Designing a minibinder against a PIN family toxin

This site asks a binder to cover exposed valines and phenylalanines while also accommodating a cluster of carboxylates and several basic side chains nearby. Burying nonpolar surface is generally favorable, but taking water away from a charge is costly unless a suitable partner replaces it. The target is a putative PIN family toxin from a toxin-antitoxin system of the Terrabacteria group.

The target sequence is: MRVVPDTNVLVSAIVFRGPPGQLVELAAEGYLVLVLSPPPIDELREVLRRKFGFSDAAAYHAETLLRRISVVVEPQREVAIIREDPEDNRVLEAALAGDADIIVSGDRHLLGLGKFGAVPVMSPRELLDKIVPDT

The starting design is a helical minibinder of 65 residues: MSEKERKEAEKSRGMAFMRKFVEESNGKFSKSDIKLFNDLKDMALDRFPGDKEIEEFFDELAKEL

In silico complex, binder last:
């Protein structure tokens, strides 16, 4: 299962953990494939440094670990569907380039799409419940 | 450490991160900063449903935006 997270899901995985954190752990264990492109990775590093006071070394470590557990793709086409939040278009570009099965987001605009083409948009909790159902 | 204790520690750590976020912004919040704050708030409130402490915490922080 190939999953594209938005940047804020990745930030939430670090800040509050919960379902975003559990999805990252599942990816590290090989139960799903995180698909990313450089813009969300660059944004994560800058947010950690500039907004959460991470040292350059700590932010670099977070980026390095994320790249190691992810498939990094290079989008070939620009997407401009979401005007209110251009960064959400970068997520859609990664989904197209990486043949994503699912987009995971906590953002109302992206969730409000319901899907991008055949690719559903889910919250972290919705995806986690799909992967790890109650026994 | 119990699961309840771990979840409470994660809440406290996350709240400390969010205080840092507001401090580092120094009263200057871009549209993307506001979106980040709201997305993190929504995911945190989903993680801690009905928790008055974290609800009030975010209400107080939102006054800085």
């Amino acid at each position: 299962m190939r999953v594209v997270p938005d940047t804020n899901v990745l930030v939430s995985a670090i800040v509050f953990r919960g379902p975003p954190g559990q999805l990252v752990e599942l990816a590290a264990e090989g139960y799903l494939v995180l698909v990313l492109s450089p813009p969300p990775i660059d944004e994560l590093r800058e947010v950690l440094r500039r907004k959460f006071g991470f040292s350059d070394a700590a932010a670099y470590h977070a980026e390095t670990l994320l790249r190691r557990i992810s498939v990094v793709v290079e989008p070939q086409r620009e997407v401009a569907i979401i005007r209110e939040d251009p960064e959400d278009n970068r997520v859609l570009e990664a989904a197209l380039a990486g043949d994503a099965d699912i987009i995971v987001s906590g953002d109302r605009h992206l969730l409000g799409l319901g899907k991008f083409g055949a690719v559903p948009v889910m919250s972290p909790r919705e995806l986690l419940d799909k992967i790890v159902p109650d026994t | 450490m119990s699961e309840k204790e771990r979840k409470e520690a994660e809440k406290s750590r996350g709240m400390a991160f969010m205080r840092k976020f507001v401090e580092e912004s120094n009263g200057k919040f871009s549209k993307s900063d506001i979106k980040l704050f709201n997305d993190l708030k929504d995911m945190a409130l989903d993680r801690f449903p009905g928790d008055k402490e974290i609800e009030e915490f975010f209400d107080e922080l939102a006054k800085e935006l």

All structures and binding outcomes here are computational estimates, and none has been measured. Each variant is made from the best design so far, called the incumbent, and is compared with it.

Suppose the mutation Glu10 to Gln is introduced into the binder's first helix. What happens to predicted binding? Probably very little. Glutamine gives up the salt bridge to target Arg17 but still rests against that residue, which suggests that the charge pair adds little. The starting design remains the incumbent.

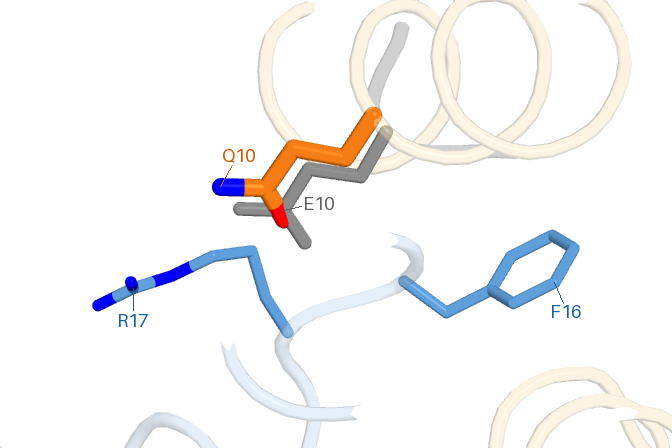
Binder Glu10 to Gln beside target Phe16 and Arg17, with the old side chain in gray, the new one in orange and target residues in blue. Only one of the repeated predictions is pictured each time, with dashes for its possible hydrogen bonds; the text counts only contacts that most of the models share.

What would you expect Ser32 to Arg, in the second helix, to do to binding? It is predicted to strengthen it. Serine has no steady partner, whereas arginine forms salt bridges with target Glu43, Asp85 and Asp88 and lies against Glu87. Binder Leu36 also picks up target Val47. A long, positively charged side chain appears well suited to this acidic cluster, and Arg32 is carried forward.

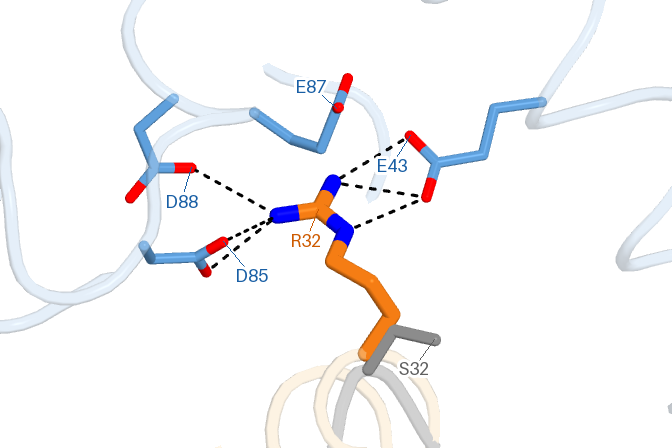
Binder Ser32 to Arg, with target Glu43, Asp85, Glu87 and Asp88.

True or false: with Arg13 to Asn in the first helix, the binder is predicted to bind less well than the incumbent. False; it does about as well. Arginine donates a hydrogen bond to the backbone of target Ile14, while the shorter asparagine only grazes Val15. That bond seems dispensable, but with nothing gained, Arg13 stays.

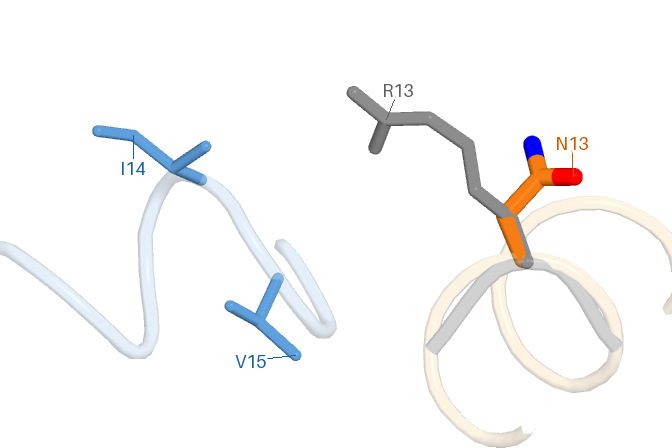
Binder Arg13 to Asn, with target Ile14 and Val15.

Does Glu10 to Gln improve predicted binding now that the binder carries Arg32? No, it is roughly neutral and is not kept. In this incumbent the glutamate simply leans on target Arg17, without a salt bridge, and the similarly sized glutamine does the same.

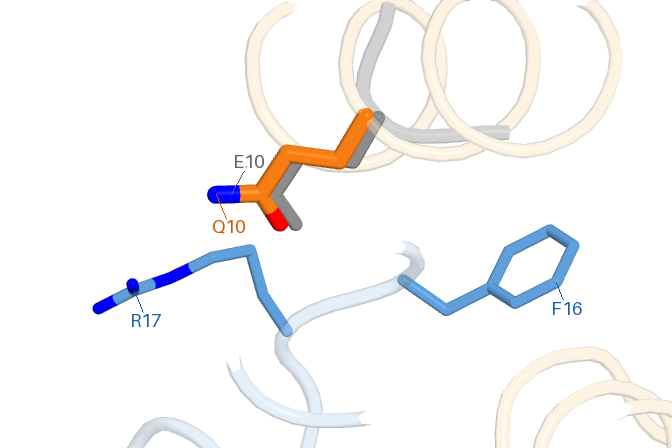
Binder Glu10 to Gln, with target Phe16 and Arg17.

Is the Gly14 to Asn variant a stronger or weaker binder than the incumbent? Weaker, by prediction. This first-helix glycine only brushes target Val15 and Phe16. Asparagine presses against Phe16, and its neighbors rearrange: binder Arg13 moves its hydrogen bond from target Ile14 to Val15, binder Phe17 gains target Phe16 but loses Phe54, and binder Glu10 leaves target Arg17. A side chain here may disturb how the helix sits, and glycine is retained.

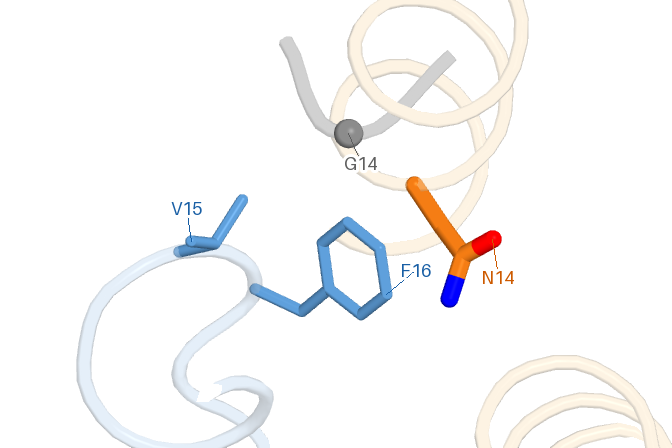
Binder Gly14 to Asn, with target Val15 and Phe16.

Would you expect Glu10 to Lys to loosen the binder's hold? Yes, the modelled hold loosens. Lysine still touches target Arg17, but elsewhere binder Arg47 loses its hydrogen bond to the backbone of target Phe16. Since neutral glutamine is tolerated, the likely trouble is a positive charge placed beside the target's arginine. Glu10 stays.

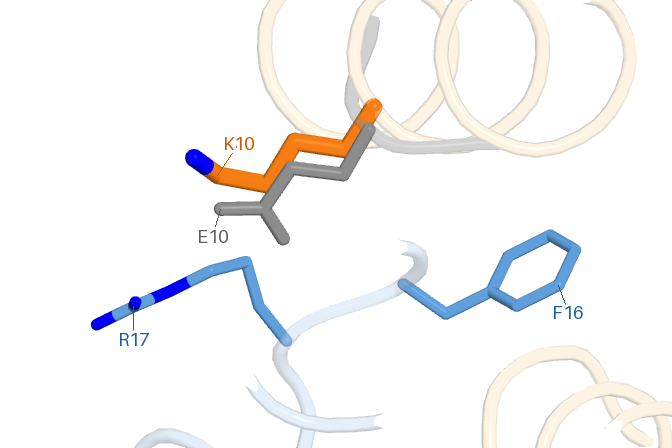
Binder Glu10 to Lys, with target Phe16 and Arg17.

Suppose the first helix receives Met15 to Lys. How does binding respond? The prediction hardly moves. Either side chain makes only glancing contact with target Phe16, so the position appears peripheral. Binder Met18 and Met43 lose contact with target Phe52 and Gly106, respectively, at no evident cost. The incumbent stands.

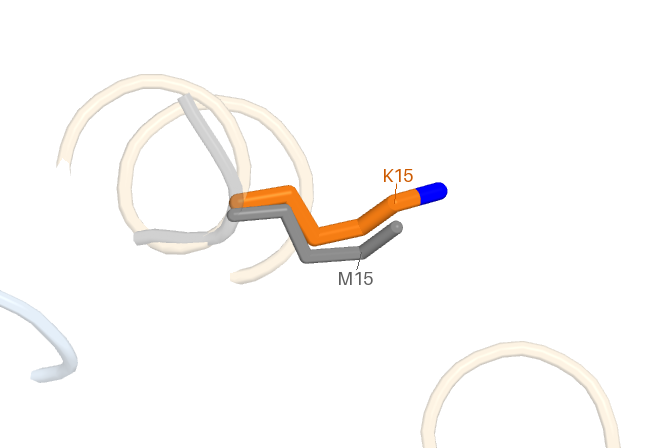
Binder Met15 to Lys, with no target residue near enough to be drawn.

What, if anything, should Glu24 to Asn do to computed binding? Essentially nothing. Both residues lie against target Lys51 from the first helix. Asparagine adds a hydrogen bond to that lysine's backbone, and binder Ser25 also bonds to the lysine, while binder Lys20 loses target Phe52. The gains and the loss may cancel, and the mutation is set aside.

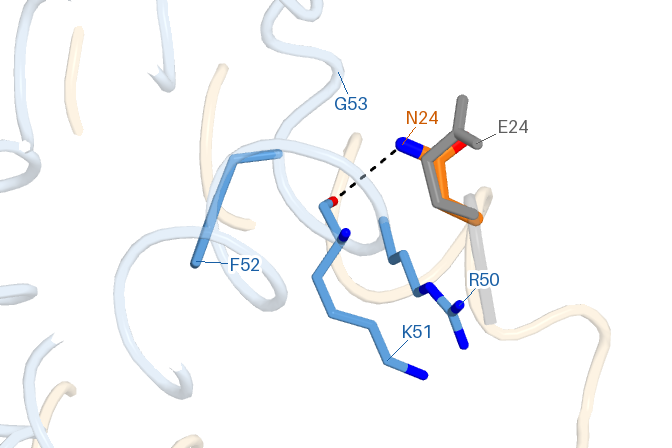
Binder Glu24 to Asn, with target Arg50, Lys51, Phe52 and Gly53.

True or false: with Glu24 to Gln, the binder no longer matches the incumbent's predicted affinity. False; the two are about level. Glutamine preserves the contact with target Lys51. With both amides tolerated, the negative charge looks unnecessary, though Glu24 remains in place.

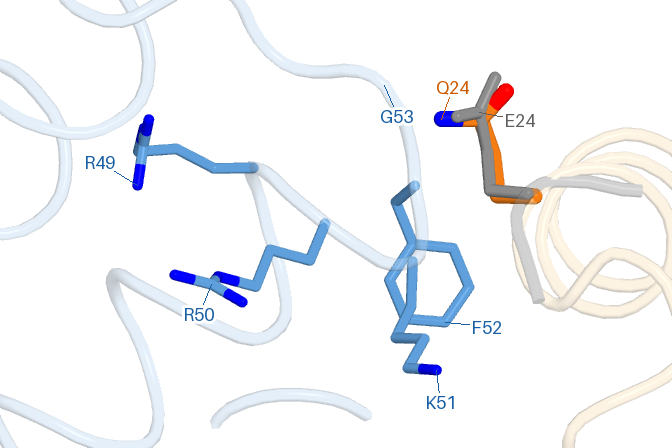
Binder Glu24 to Gln, with the target stretch from Arg49 to Gly53.

Does Arg32 to Lys improve binding? No, it is predicted to make it worse. Lysine keeps the salt bridge to target Glu43 but loses Asp85, Asp88 and Glu87, and binder Leu36 parts from target Val47. In this design, arginine's broad guanidinium group seems to span the carboxylates better than lysine's compact amino group. Arg32 stays.

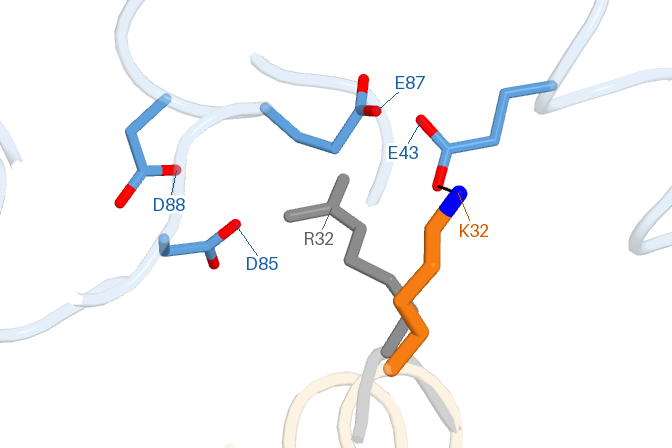
Binder Arg32 to Lys, with target Glu43, Asp85, Glu87 and Asp88.

Is the Arg47 to Gln variant, altered in the second helix, a stronger or weaker binder? It is computed to be stronger and becomes the incumbent. Glutamine preserves the hydrogen bond to the backbone of target Phe16 and the contact with Gly18, and adds Pro19. Binder Gly14 gains a backbone-to-backbone hydrogen bond with target Val15, which binder Arg13 now touches too, although binder Met18 loses target Phe52 and binder Leu36 loses target Val47. A shorter, neutral side chain may let the binder settle more snugly here.

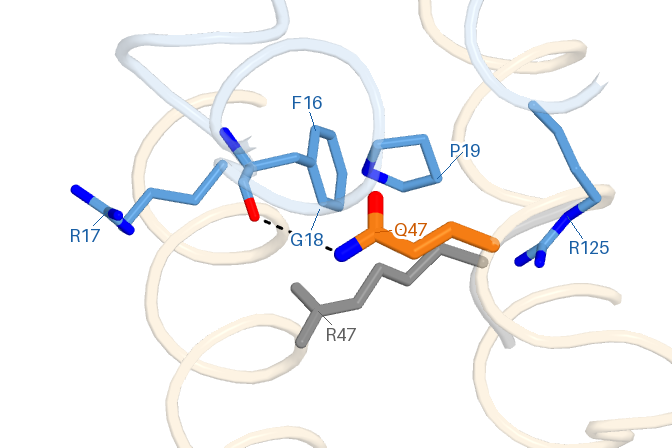
Binder Arg47 to Gln, with target Phe16, Arg17, Gly18, Pro19 and Arg125.

With Gln47 in the binder, would you expect Arg32 to Lys to loosen its hold? No, the predicted hold is about the same. Arginine in this incumbent pairs only with target Glu43 and rests against Glu87. Lysine does both and adds a salt bridge to Glu87. Arginine is kept, but its earlier advantage apparently depends on how the rest of the binder sits.

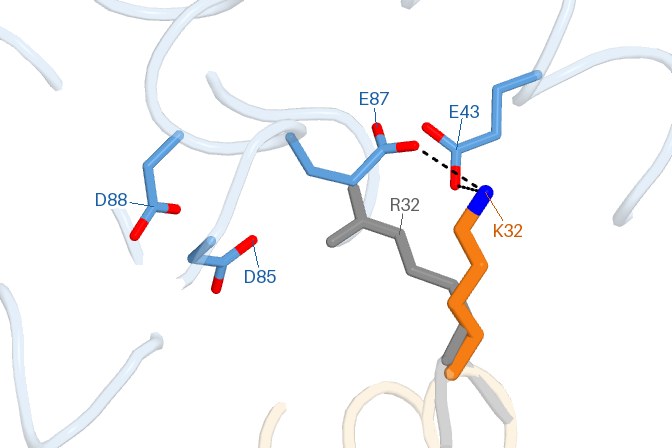
Binder Arg32 to Lys, shown with target Glu43, Asp85, Glu87 and Asp88.

Suppose Phe17 to Val is made in the binder's first helix. What happens to binding? It is predicted to weaken greatly. The ring covers target Val15, Phe52 and Phe54, and valine fails to reach Phe54. Binder Glu10 and Arg13 also lose their packing against target Arg17 and Val15, and new contacts from the second helix do not compensate. The patch seems to need a large nonpolar side chain, and the phenylalanine stays.

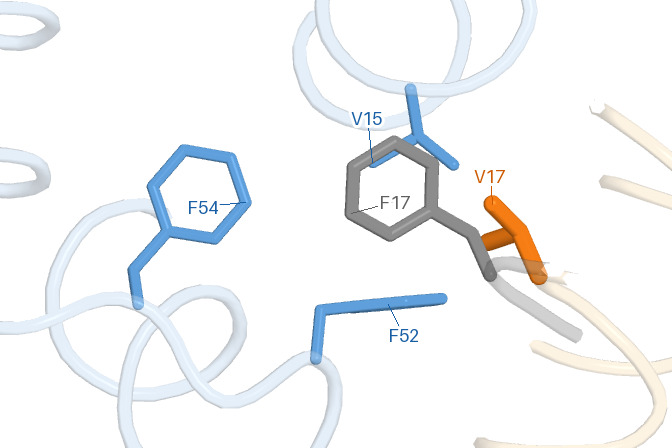
Binder Phe17 to Val, with target Val15, Phe52 and Phe54.

What would you expect from Leu36 to Phe in the second helix? Predicted binding weakens, so leucine is retained. Leucine fits against target Asn8 and Val11. The ring keeps Asn8 and reaches Thr7, Glu43 and Val47, but loses Val11. Trading a close aliphatic fit for bulk beside polar groups may explain why wider contact does not help.

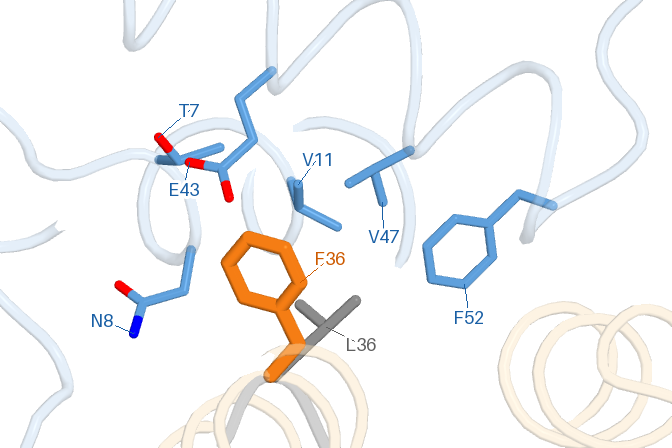
Binder Leu36 to Phe, with target Thr7, Asn8, Val11, Glu43, Val47 and Phe52.

True or false: Phe58 to Met, in the third helix, lowers predicted affinity. False; it stays much the same. Methionine lies against target Phe16 as the ring does, suggesting that nonpolar contact suffices without aromaticity. The incumbent is unchanged.

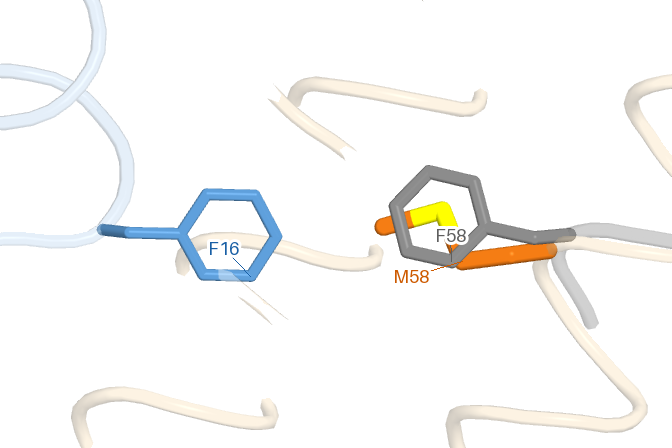
Binder Phe58 to Met, with target Phe16.

Does Phe17 to Asp improve binding? No, modelled binding is worse, and the mutation is dropped. Like valine, aspartate touches target Val15 and Phe52 but misses Phe54, and binder Arg13 loses its contacts with target Ile14 and Val15. Lost coverage of the patch is a plausible shared cause. The contacts do not explain why valine suffers more than a charged residue.

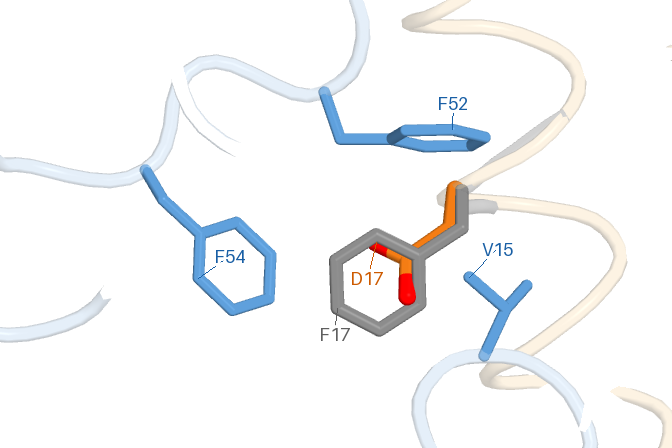
Binder Phe17 to Asp, with target Val15, Phe52 and Phe54.

Is the Arg13 to Gln variant a stronger or weaker binder than the incumbent? Neither; it is predicted to be on par and is not adopted. Glutamine keeps the hydrogen bond to the backbone of target Ile14 and replaces packing against Val15 with a bond to its backbone. As with asparagine, losing the charge seems harmless.

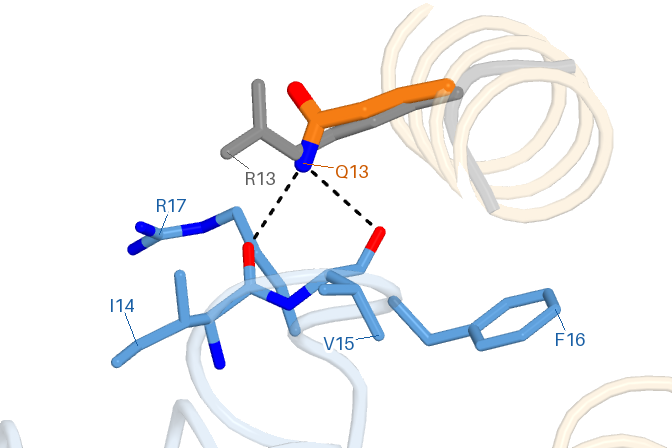
Binder Arg13 to Gln, with target Ile14, Val15, Phe16 and Arg17.

Would you expect Asp46 to Asn, in the second helix, to loosen the hold? No, the computed hold is little changed. Asparagine stays against target Arg125 but lacks the backbone hydrogen bond seen with aspartate, which evidently contributes little. Asp46 is retained.

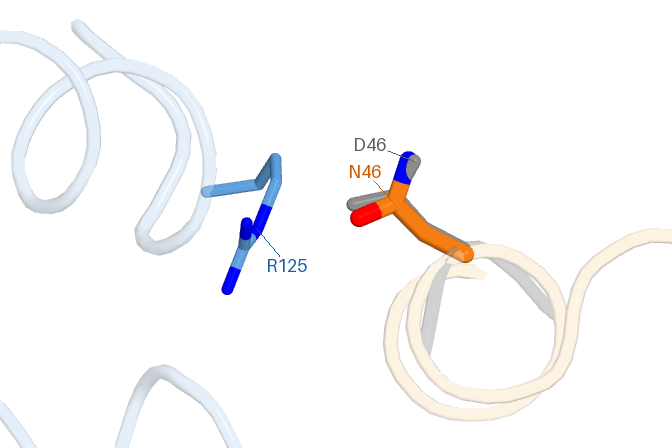
Binder Asp46 to Asn, with target Arg125.

The best design overall carries Ser32 to Arg and Arg47 to Gln, and it is predicted to bind far better than the start, with a confidently modelled interface. Its sequence is: MSEKERKEAEKSRGMAFMRKFVEESNGKFSKRDIKLFNDLKDMALDQFPGDKEIEEFFDELAKEL

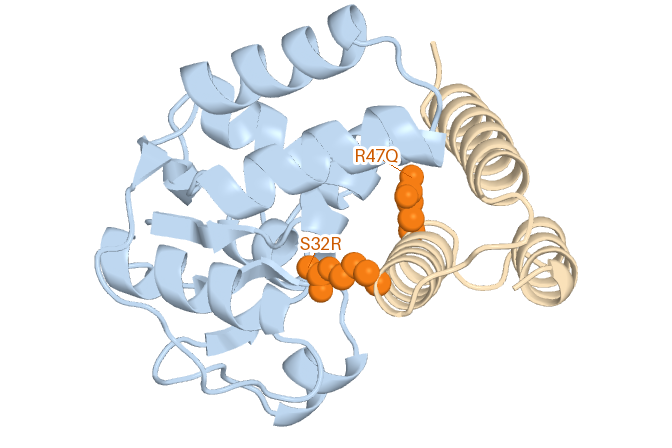
The whole final complex, with the target in pale blue, the binder in pale orange and the side chains that differ from the start, Arg32 and Gln47, as orange spheres.

The predictions favor a binder with a large nonpolar ring at position 17 to cover target Val15, Phe52 and Phe54, and leucine at 36 against target Asn8 and Val11. They favor a long positive side chain at 32 for the acidic cluster around target Glu43, with arginine more dependable than lysine. At 47 they prefer glutamine to arginine beside target Phe16, Gly18 and Pro19, and at 14 they prefer glycine to asparagine where the backbones meet. Binder Phe21, Asp39, Leu40 and Met43 also line the modelled interface, but their preferences are untested.

Binder positions 13, 15, 24, 46 and 58 tolerate the replacements tried, and position 10 accepts a neutral amide. The predictions argue against a smaller side chain at 17, added bulk at 14 or 36, and a positive charge at 10 beside the target's Arg17.